A binder at this site has to satisfy two kinds of chemistry at once. A helix presents acidic and polar side chains, which need partners if they are to give up their water, while close by lie nonpolar groups that call for a good fit in shape. The target is a PASTA domain-containing protein from an unclassified Pseudonocardia, and the binder is a nanobody of 120 residues.

Target sequence, possibly a single domain of the protein: MAEPTPIAAAPVATSWTMPNLVGTGLQDAQDAIQTLTSYGIAITKSHDATGAGRRQILDRDWKVCDQNVSPGATITSGTLIDFGAAKLSESC

Starting nanobody: EVQLAESGGGLVEPGGSLRLSCAASGRDFEISSAGWGRQAPGKQRELVATIAYSGFAYYVDSVKGRFTISRDNAKNTVYLQMNSLKPEDTAVYYCNALWRLSDRNKKFSWGQGTQVTVSS

Modelled complex:
């Protein structure tokens, strides 16, 4: 039996408040945004905060050093969220 | 598939406490991130708190210091301890979870909700 997909699950908000995710793992940060927005923001971006241009292939290997949207700011489904990241062993 | 079952709701006086539980069940799944939302009559569902797999928690300002989210990964259960309850906290509380069956198969689900009523 397939899980019932709520076609009209209770209405979800169309805007949310950006949390402070600096210091969390990159995977946790993306998951938090997805959960907070009920997939209203399904995709976040990242970049190498050290400037070395490395791609974040496995989010669990990286931690968040900065975020382009300040904590407390309003975010919506159209907001581009971009985390600067470094490897777990590196300093931000 | 994962089913989320909330419990622990009820009627409580202002200043009282309740502890909500959300049990996840299914076959061959892992909960990545989870949270609680609530919906008061005539209002949109709003976020209350989220918790990452690592235990990192986020709260909306209106519940900070009063509510605590936690999880027991061995039991696939998420909790919301609600203290110092106010009439404004009256709502149906819904558990949600971001869960996966495999690396590429990640899904988001809501539970059916549990009523919390704070009134004298």
């Amino acid at each position: 039996m397939a899980e019932p997909t709520p076609i009209a699950a209770a209405p979800v908000a169309t805007s949310w408040t950006m949390p402070n995710l600096v210091g969390t793992g990159l995977q946790d940060a993306q998951d938090a945004i997805q959960t907070l927005t009920s997939y209203g923001i399904a995709i976040t971006k990242s970049h190498d905060a050290t400037g070395a241009g490395r791609r974040q292939i496995l989010d669990r290997d990286w931690k968040v050093c900065d975020q382009n949207v300040s904590p407390g700011a309003t975010i919506t489904s159209g907001t581009l969220i971009d985390f600067g990241a470094a490897k777990l062993s590196e300093s931000c | 598939e994962v089913q989320l079952a909330e419990s622990g709701g009820g009627l409580v006086e202002p200043g009282g406490s309740l502890r909500l539980s959300c049990a996840a069940s299914g076959r061959d799944f892992e909960i990545s991130s989870a949270g609680w939302g609530r919906q008061a009559p005539g209002k949109q569902r709003e976020l209350v708190a989220t918790i990452a797999y690592s235990g990192f928690a986020y709260y909306v300002d209106s519940v900070k210091g009063r509510f605590t989210i936690s999880r027991d990964n061995a039991k696939n259960t998420v909790y919301l301890q609600m203290n110092s309850l106010k009439p404004e906290d009256t709502a149906v509380y819904y558990c949600n979870a971001l869960w996966r069956l495999s690396d590429r198969n990640k899904k988001f689900s809501w539970g059916q909700g549990t009523q919390v009523t704070v009134s004298s």

Nothing here is measured at the bench: the structures and all effects on binding are computed. Residues are numbered sequentially along each chain, not by an antibody scheme. Every change is made in the binder, on the running best.

## Round 1

Can the p.Tyr58Phe variant out-bind the starting design? Yes, it is predicted to, and it becomes the running best.

In CDR2, the binder's Tyr58 hydrogen-bonds to the backbone of target Thr17 and rests against Pro19. Phe58 gives up that bond and lies against target Pro19, Leu21 and Ala32. Losing the hydroxyl probably lets the ring settle into this nonpolar patch.

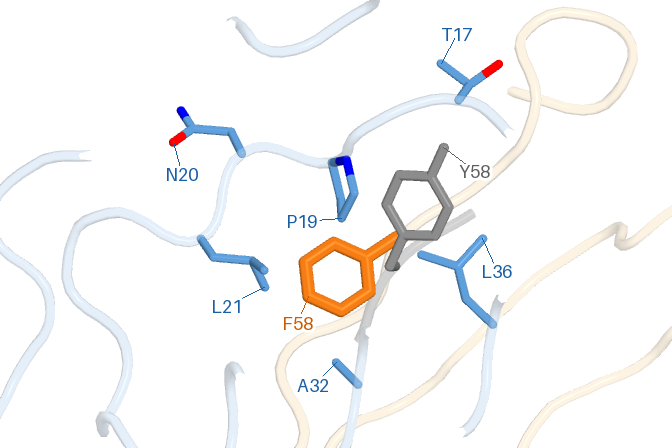
The p.Tyr58Phe change, with the old side chain gray, the new one orange, and target residues including Thr17, Pro19, Leu21 and Ala32 blue. The close-ups each come from a single predicted structure, whose polar contacts are dashed; the discussion ignores those that don't recur across predictions.

## Round 2

Are p.Ser33Glu, p.Phe58Leu and p.Arg100Asp together likely to strengthen binding? No, they are predicted to weaken it greatly, and are dropped.

Binder Ser33 touches target Asp31 and hydrogen-bonds to Thr35, binder Phe58 covers the nonpolar patch, and binder Arg100 grazes target Gln27 and Asp31. The variant cannot be placed reliably. Two new carboxylates near Asp31 may be repelled, though no single change can be blamed.

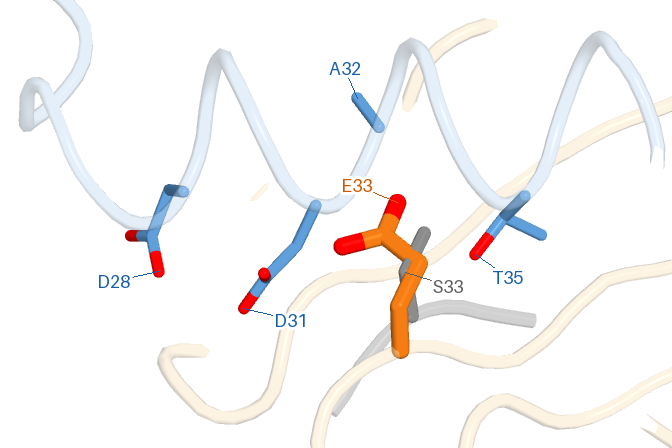
The p.Ser33Glu change with target Asp28, Asp31, Ala32 and Thr35.

## Round 3

Keep or toss p.Phe108Thr, binding-wise? Toss; predicted binding worsens sharply.

Phe108, in CDR3, lies against target Thr35 and Ser38, around the end of the helix. With threonine, no dependable bound arrangement emerges. A short, polar side chain probably cannot cover the same surface.

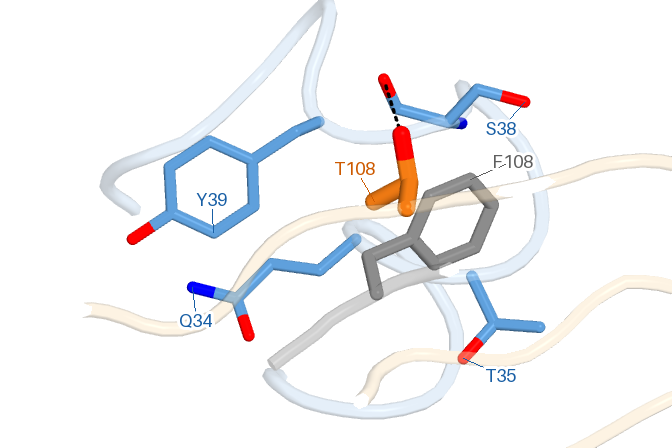
The p.Phe108Thr change with target Gln34, Thr35, Ser38 and Tyr39.

## Round 4

Does the p.Ser32Trp variant represent an improvement in binding? No, it is a predicted regression and is set aside.

Ser32, in CDR1, only brushes target Asp31, and the variant's position on the target is uncertain. There may be too little room for an indole beside the helix.

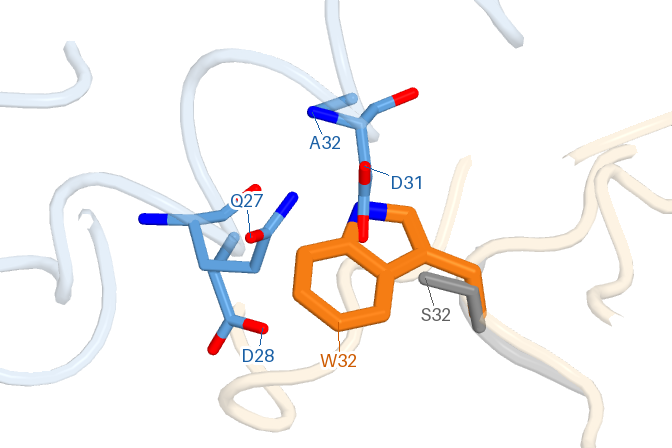
The p.Ser32Trp variant laid onto the earlier pose, with target Gln27, Asp28, Asp31 and Ala32.

## Round 5

Is p.Asp28Asn beneficial, detrimental or neutral? Neutral in the prediction, so the running best stands.

Binder position 28, in CDR1, makes no lasting target contact with either side chain, which may explain why its charge matters little. Elsewhere, a backbone hydrogen bond between binder Arg45 and target Pro11 disappears without evident cost.

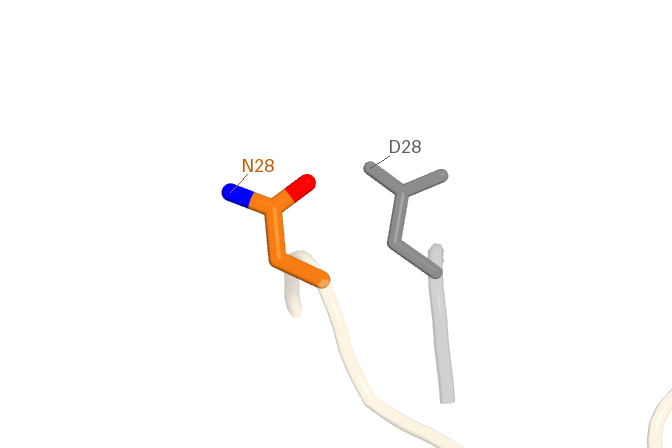
The binder's p.Asp28Asn change, with no target residue near enough to draw.

## Round 6

Can the p.Ser33Leu variant out-bind the running best? No, its predicted binding falls far short, and it is discarded.

Binder Ser33 fits against target Asp31 and Thr35 and hydrogen-bonds to the latter. Leucine leaves no trustworthy model of the complex. It adds bulk and removes the hydroxyl, so the result suggests that this position needs a small, polar residue.

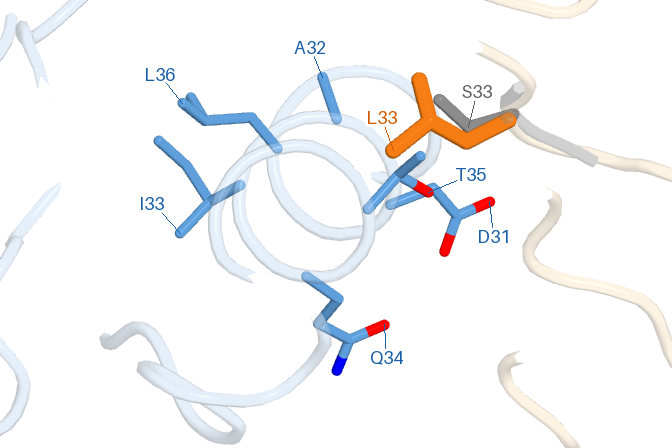
The p.Ser33Leu variant laid onto the earlier pose, with target Asp31 through Leu36.

## Round 7

Is the combination of p.Tyr53Met, p.Leu98Glu and p.Arg100Thr likely to strengthen binding? No, it is expected to weaken it severely, and is not kept.

Binder Tyr53 and Arg100 make only glancing contacts, whereas binder Leu98 sits against target Asp31, Gln34 and Tyr39. The variant has no clear placement. Burying a glutamate beside Asp31 is a plausible cause, but that change is not tested alone.

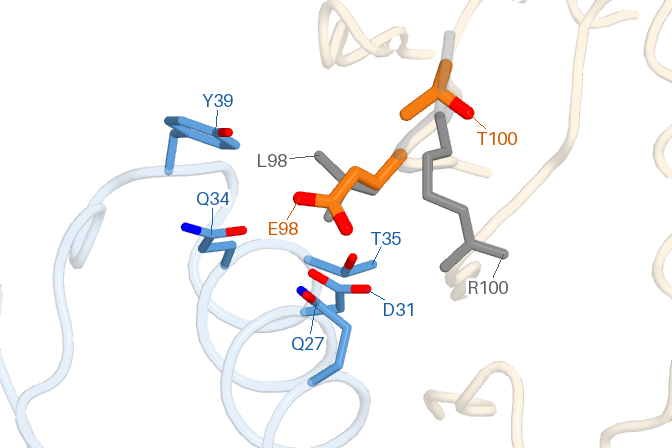
The p.Leu98Glu and p.Arg100Thr changes laid onto the earlier pose, with target Gln27, Asp31, Gln34 and Tyr39.

## Round 8

Keep or toss p.Thr50Ser, p.Asp103Asn and p.Phe108Trp as a set? Toss; computed binding is much worse.

Beforehand, binder Thr50 and Phe108 both press on target Thr35, and binder Asp103 just reaches target Arg60. Afterwards the contacts cannot be assigned. Tryptophan may be too large, or the loss of threonine's methyl group or aspartate's charge may contribute.

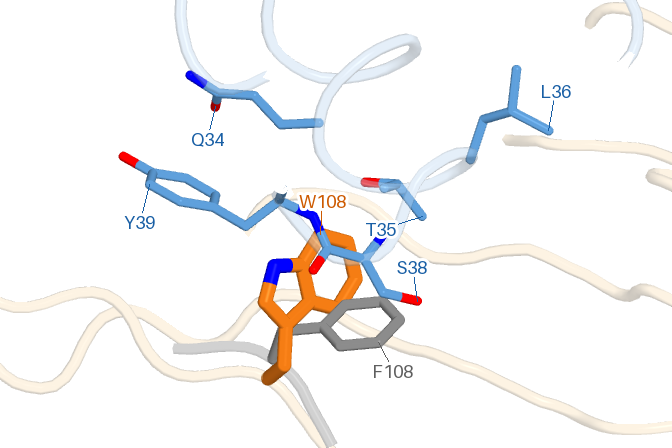
The p.Phe108Trp change with target Gln34, Thr35, Leu36, Ser38 and Tyr39.

## Round 9

Does a variant with p.Ser32Arg, p.Ser33Leu, p.Ala34Asp and p.Arg100Leu improve on the running best? No, predicted binding regresses, and none of these is carried forward.

Of the four original binder residues, only Ser33 is closely engaged, through target Asp31 and Thr35; the others skim the helix. No convincing complex is found for the variant. Leu33 is a suspect because it is harmful alone, though the contacts do not explain why the loss is milder here.

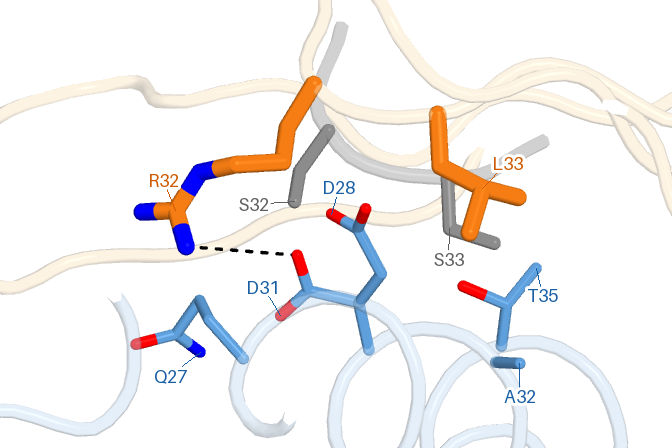
The p.Ser33Leu and p.Ser32Arg changes with target Gln27, Asp28, Asp31, Ala32 and Thr35.

## Round 10

Which label fits p.Tyr53Arg: beneficial, detrimental or neutral? Beneficial, as modelled, and the variant becomes the running best.

Tyr53, in CDR2, hardly reaches target Asp28, but Arg53 lies against it and forms a salt bridge. Pairing a long, positive side chain with this acid probably drives the gain. Binder Arg100 and Asp103 also pick up contacts with target Gln27. In exchange, binder Ala52 and Ser54 let go of target Asp28, and binder Arg45 loses its backbone bond to target Pro11.

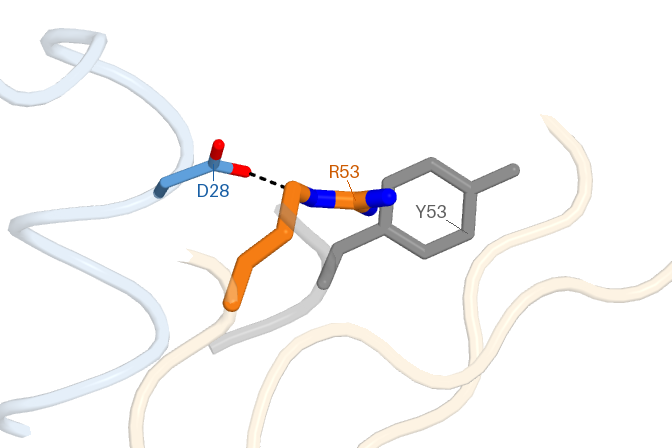
The p.Tyr53Arg change with target Asp28.

## Round 11

Can the p.Phe108Leu variant out-bind the running best? No, the prediction is a tie, and Phe108 stays.

Binder Leu108 still meets target Thr35 and Ser38 but misses Tyr39. Binder Asn96 gains a hydrogen bond to the backbone of target Thr35, while binder Thr50 loses its contact there. Given the result with threonine, position 108 seems to need hydrophobic bulk more than an aromatic ring.

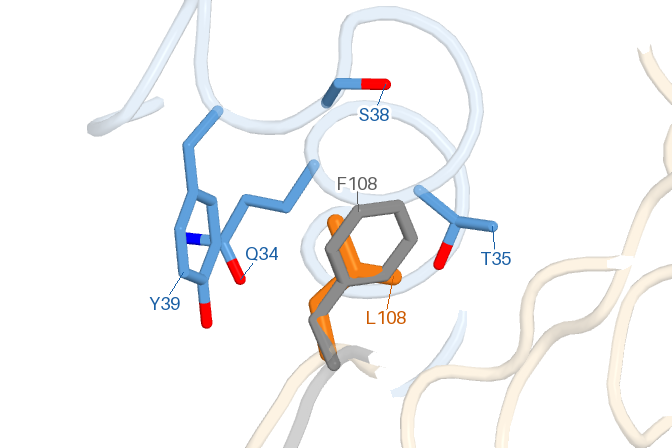
The p.Phe108Leu change with target Gln34, Thr35, Ser38 and Tyr39.

## Round 12

Is p.Lys106Tyr likely to strengthen binding? No, it is predicted to weaken it drastically, so lysine remains.

Lys106, in CDR3, forms a salt bridge with target Asp31 and a hydrogen bond with Gln34. The tyrosine variant has no reliable bound position. A neutral ring cannot replace the ion pair, which probably anchors this loop to the helix.

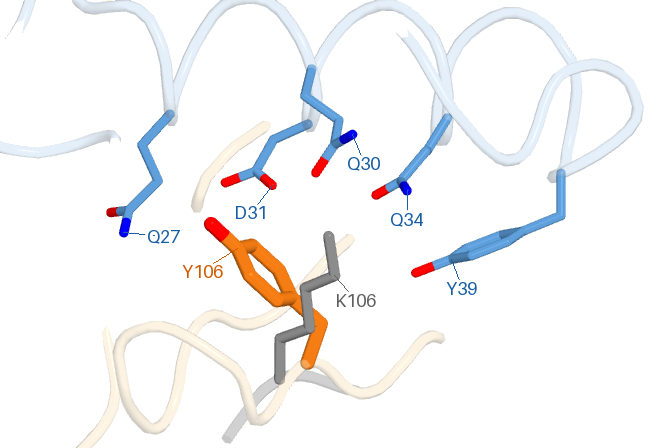
The p.Lys106Tyr variant laid onto the earlier pose, with target Gln30, Asp31, Gln34 and Tyr39.

## Round 13

Keep or toss the trio of p.Asp28Asn, p.Ala52Thr and p.Arg100Tyr? Keep; predicted binding improves, and all three join the running best.

By now binder Arg100 touches target Gln27 and forms a salt bridge with Asp31. Tyr100 instead lies against Asp31 and hydrogen-bonds to it, while binder Asp103 loses its bond to target Gln27. Binder Thr52 brushes target Leu21 as well as Ala32, and binder Asn28 stays out of steady contact. Tyrosine may suit an acid already paired with binder Lys106, but its share of the gain is not isolated.

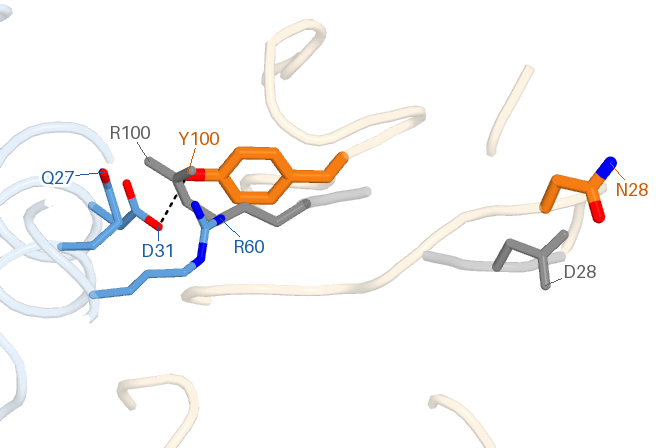
The p.Arg100Tyr and p.Asp28Asn changes with target Gln27, Asp31 and Arg60.

## Round 14

Do p.Ser33Gly, p.Thr52Asn, p.Arg53Lys and p.Phe58Tyr add up to an improvement in binding? No, they give a predicted regression and are left behind.

Binder Gly33 loses serine's hydrogen bond, at this stage made to the backbone of target Ala32. Binder Tyr58 shifts from target Pro19 and Leu21 to Thr17 and Leu36, and binder Phe108 loses target Thr35. Binder Lys53 keeps the salt bridge to target Asp28, and binder Asn52 rests on target Ala32. Costs at positions 33 and 58 would fit earlier rounds, though the effects cannot be separated.

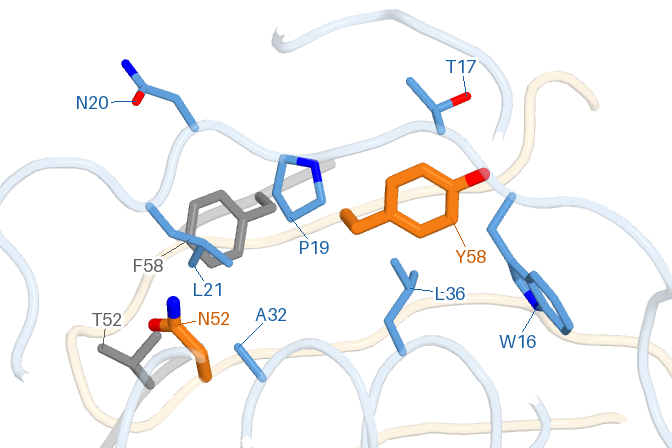
The p.Phe58Tyr and p.Thr52Asn changes with target Thr17, Pro19, Leu21, Ala32 and Leu36.

## Round 15

Taken together, are p.Glu30Thr, p.Ile31Leu, p.Ser54Leu and p.Leu98Ile beneficial, detrimental or neutral? Beneficial by prediction, and all four are carried forward.

Binder positions 30 and 31 have no persistent target contact before or after, and binder Leu54 newly grazes target Asp28. Binder Ile98 keeps target Asp31 and Tyr39 but releases Gln34. Binder Ser33 regains its contact with target Asp31 and moves its hydrogen bond from Ala32 back to Thr35, while binder Ser32 stops leaning on Asp31. A subtle reseating on the helix may be responsible, but the contacts single out no one change.

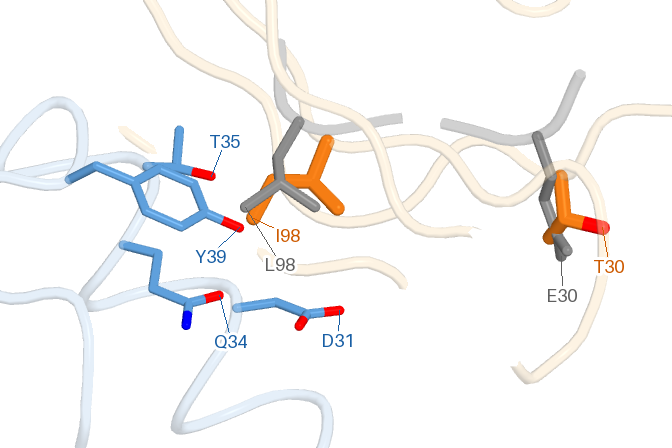
The p.Leu98Ile and p.Glu30Thr changes with target Asp31, Gln34, Thr35 and Tyr39.

## Round 16

Can the p.Ala34Gln variant out-bind the running best? No, it is predicted to fall short, and alanine stays.

Both side chains at binder position 34 make only faint contact with target Thr35, so the contacts do not explain the loss.

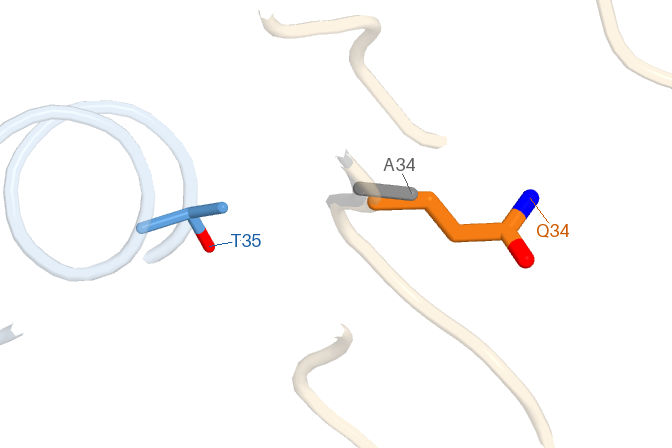
The p.Ala34Gln change with target Thr35.

## What the predictions favor

The overall best is the design from round 15, predicted to bind far better than the start and modelled with a confident interface. It carries p.Asp28Asn, p.Glu30Thr, p.Ile31Leu, p.Ala52Thr, p.Tyr53Arg, p.Ser54Leu, p.Tyr58Phe, p.Leu98Ile and p.Arg100Tyr.

Final nanobody: EVQLAESGGGLVEPGGSLRLSCAASGRNFTLSSAGWGRQAPGKQRELVATITRLGFAFYVDSVKGRFTISRDNAKNTVYLQMNSLKPEDTAVYYCNAIWYLSDRNKKFSWGQGTQVTVSS

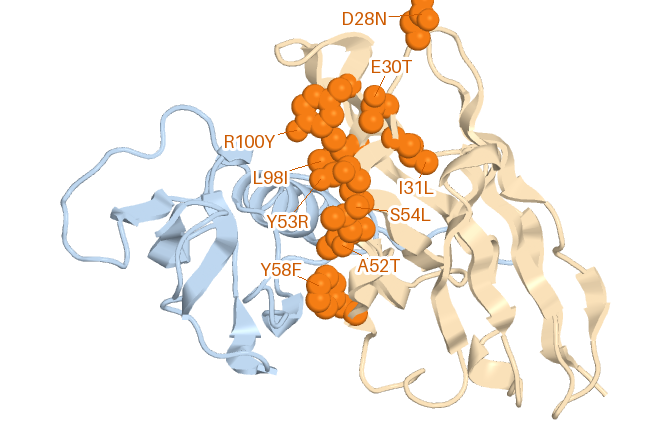
The whole final complex, with the target pale blue, the binder pale orange, and side chains that differ from the start as orange spheres.

The predictions favor positive charges and hydrogen-bond donors facing the helix's acids. Binder Arg53 pairs with target Asp28 despite the target's nearby Arg60. Binder Lys106 pairs with target Asp31, which also takes hydrogen bonds from binder Ser32 and Tyr100. Against target Thr35, the preference is for a small hydroxyl-bearing residue, binder Ser33.

Around these polar contacts, the predictions favor nonpolar side chains of fitting size: binder Phe58 on target Pro19 and Leu21, isoleucine or leucine at binder position 98 against target Asp31 and Tyr39, and phenylalanine or leucine at binder position 108 by target Ser38. In the binder, they disfavor bulk at positions 32 to 34, a short polar residue at 108, and trading Lys106 for a neutral ring. New acids near target Asp31 also look unfavorable, although that evidence comes only from combined changes.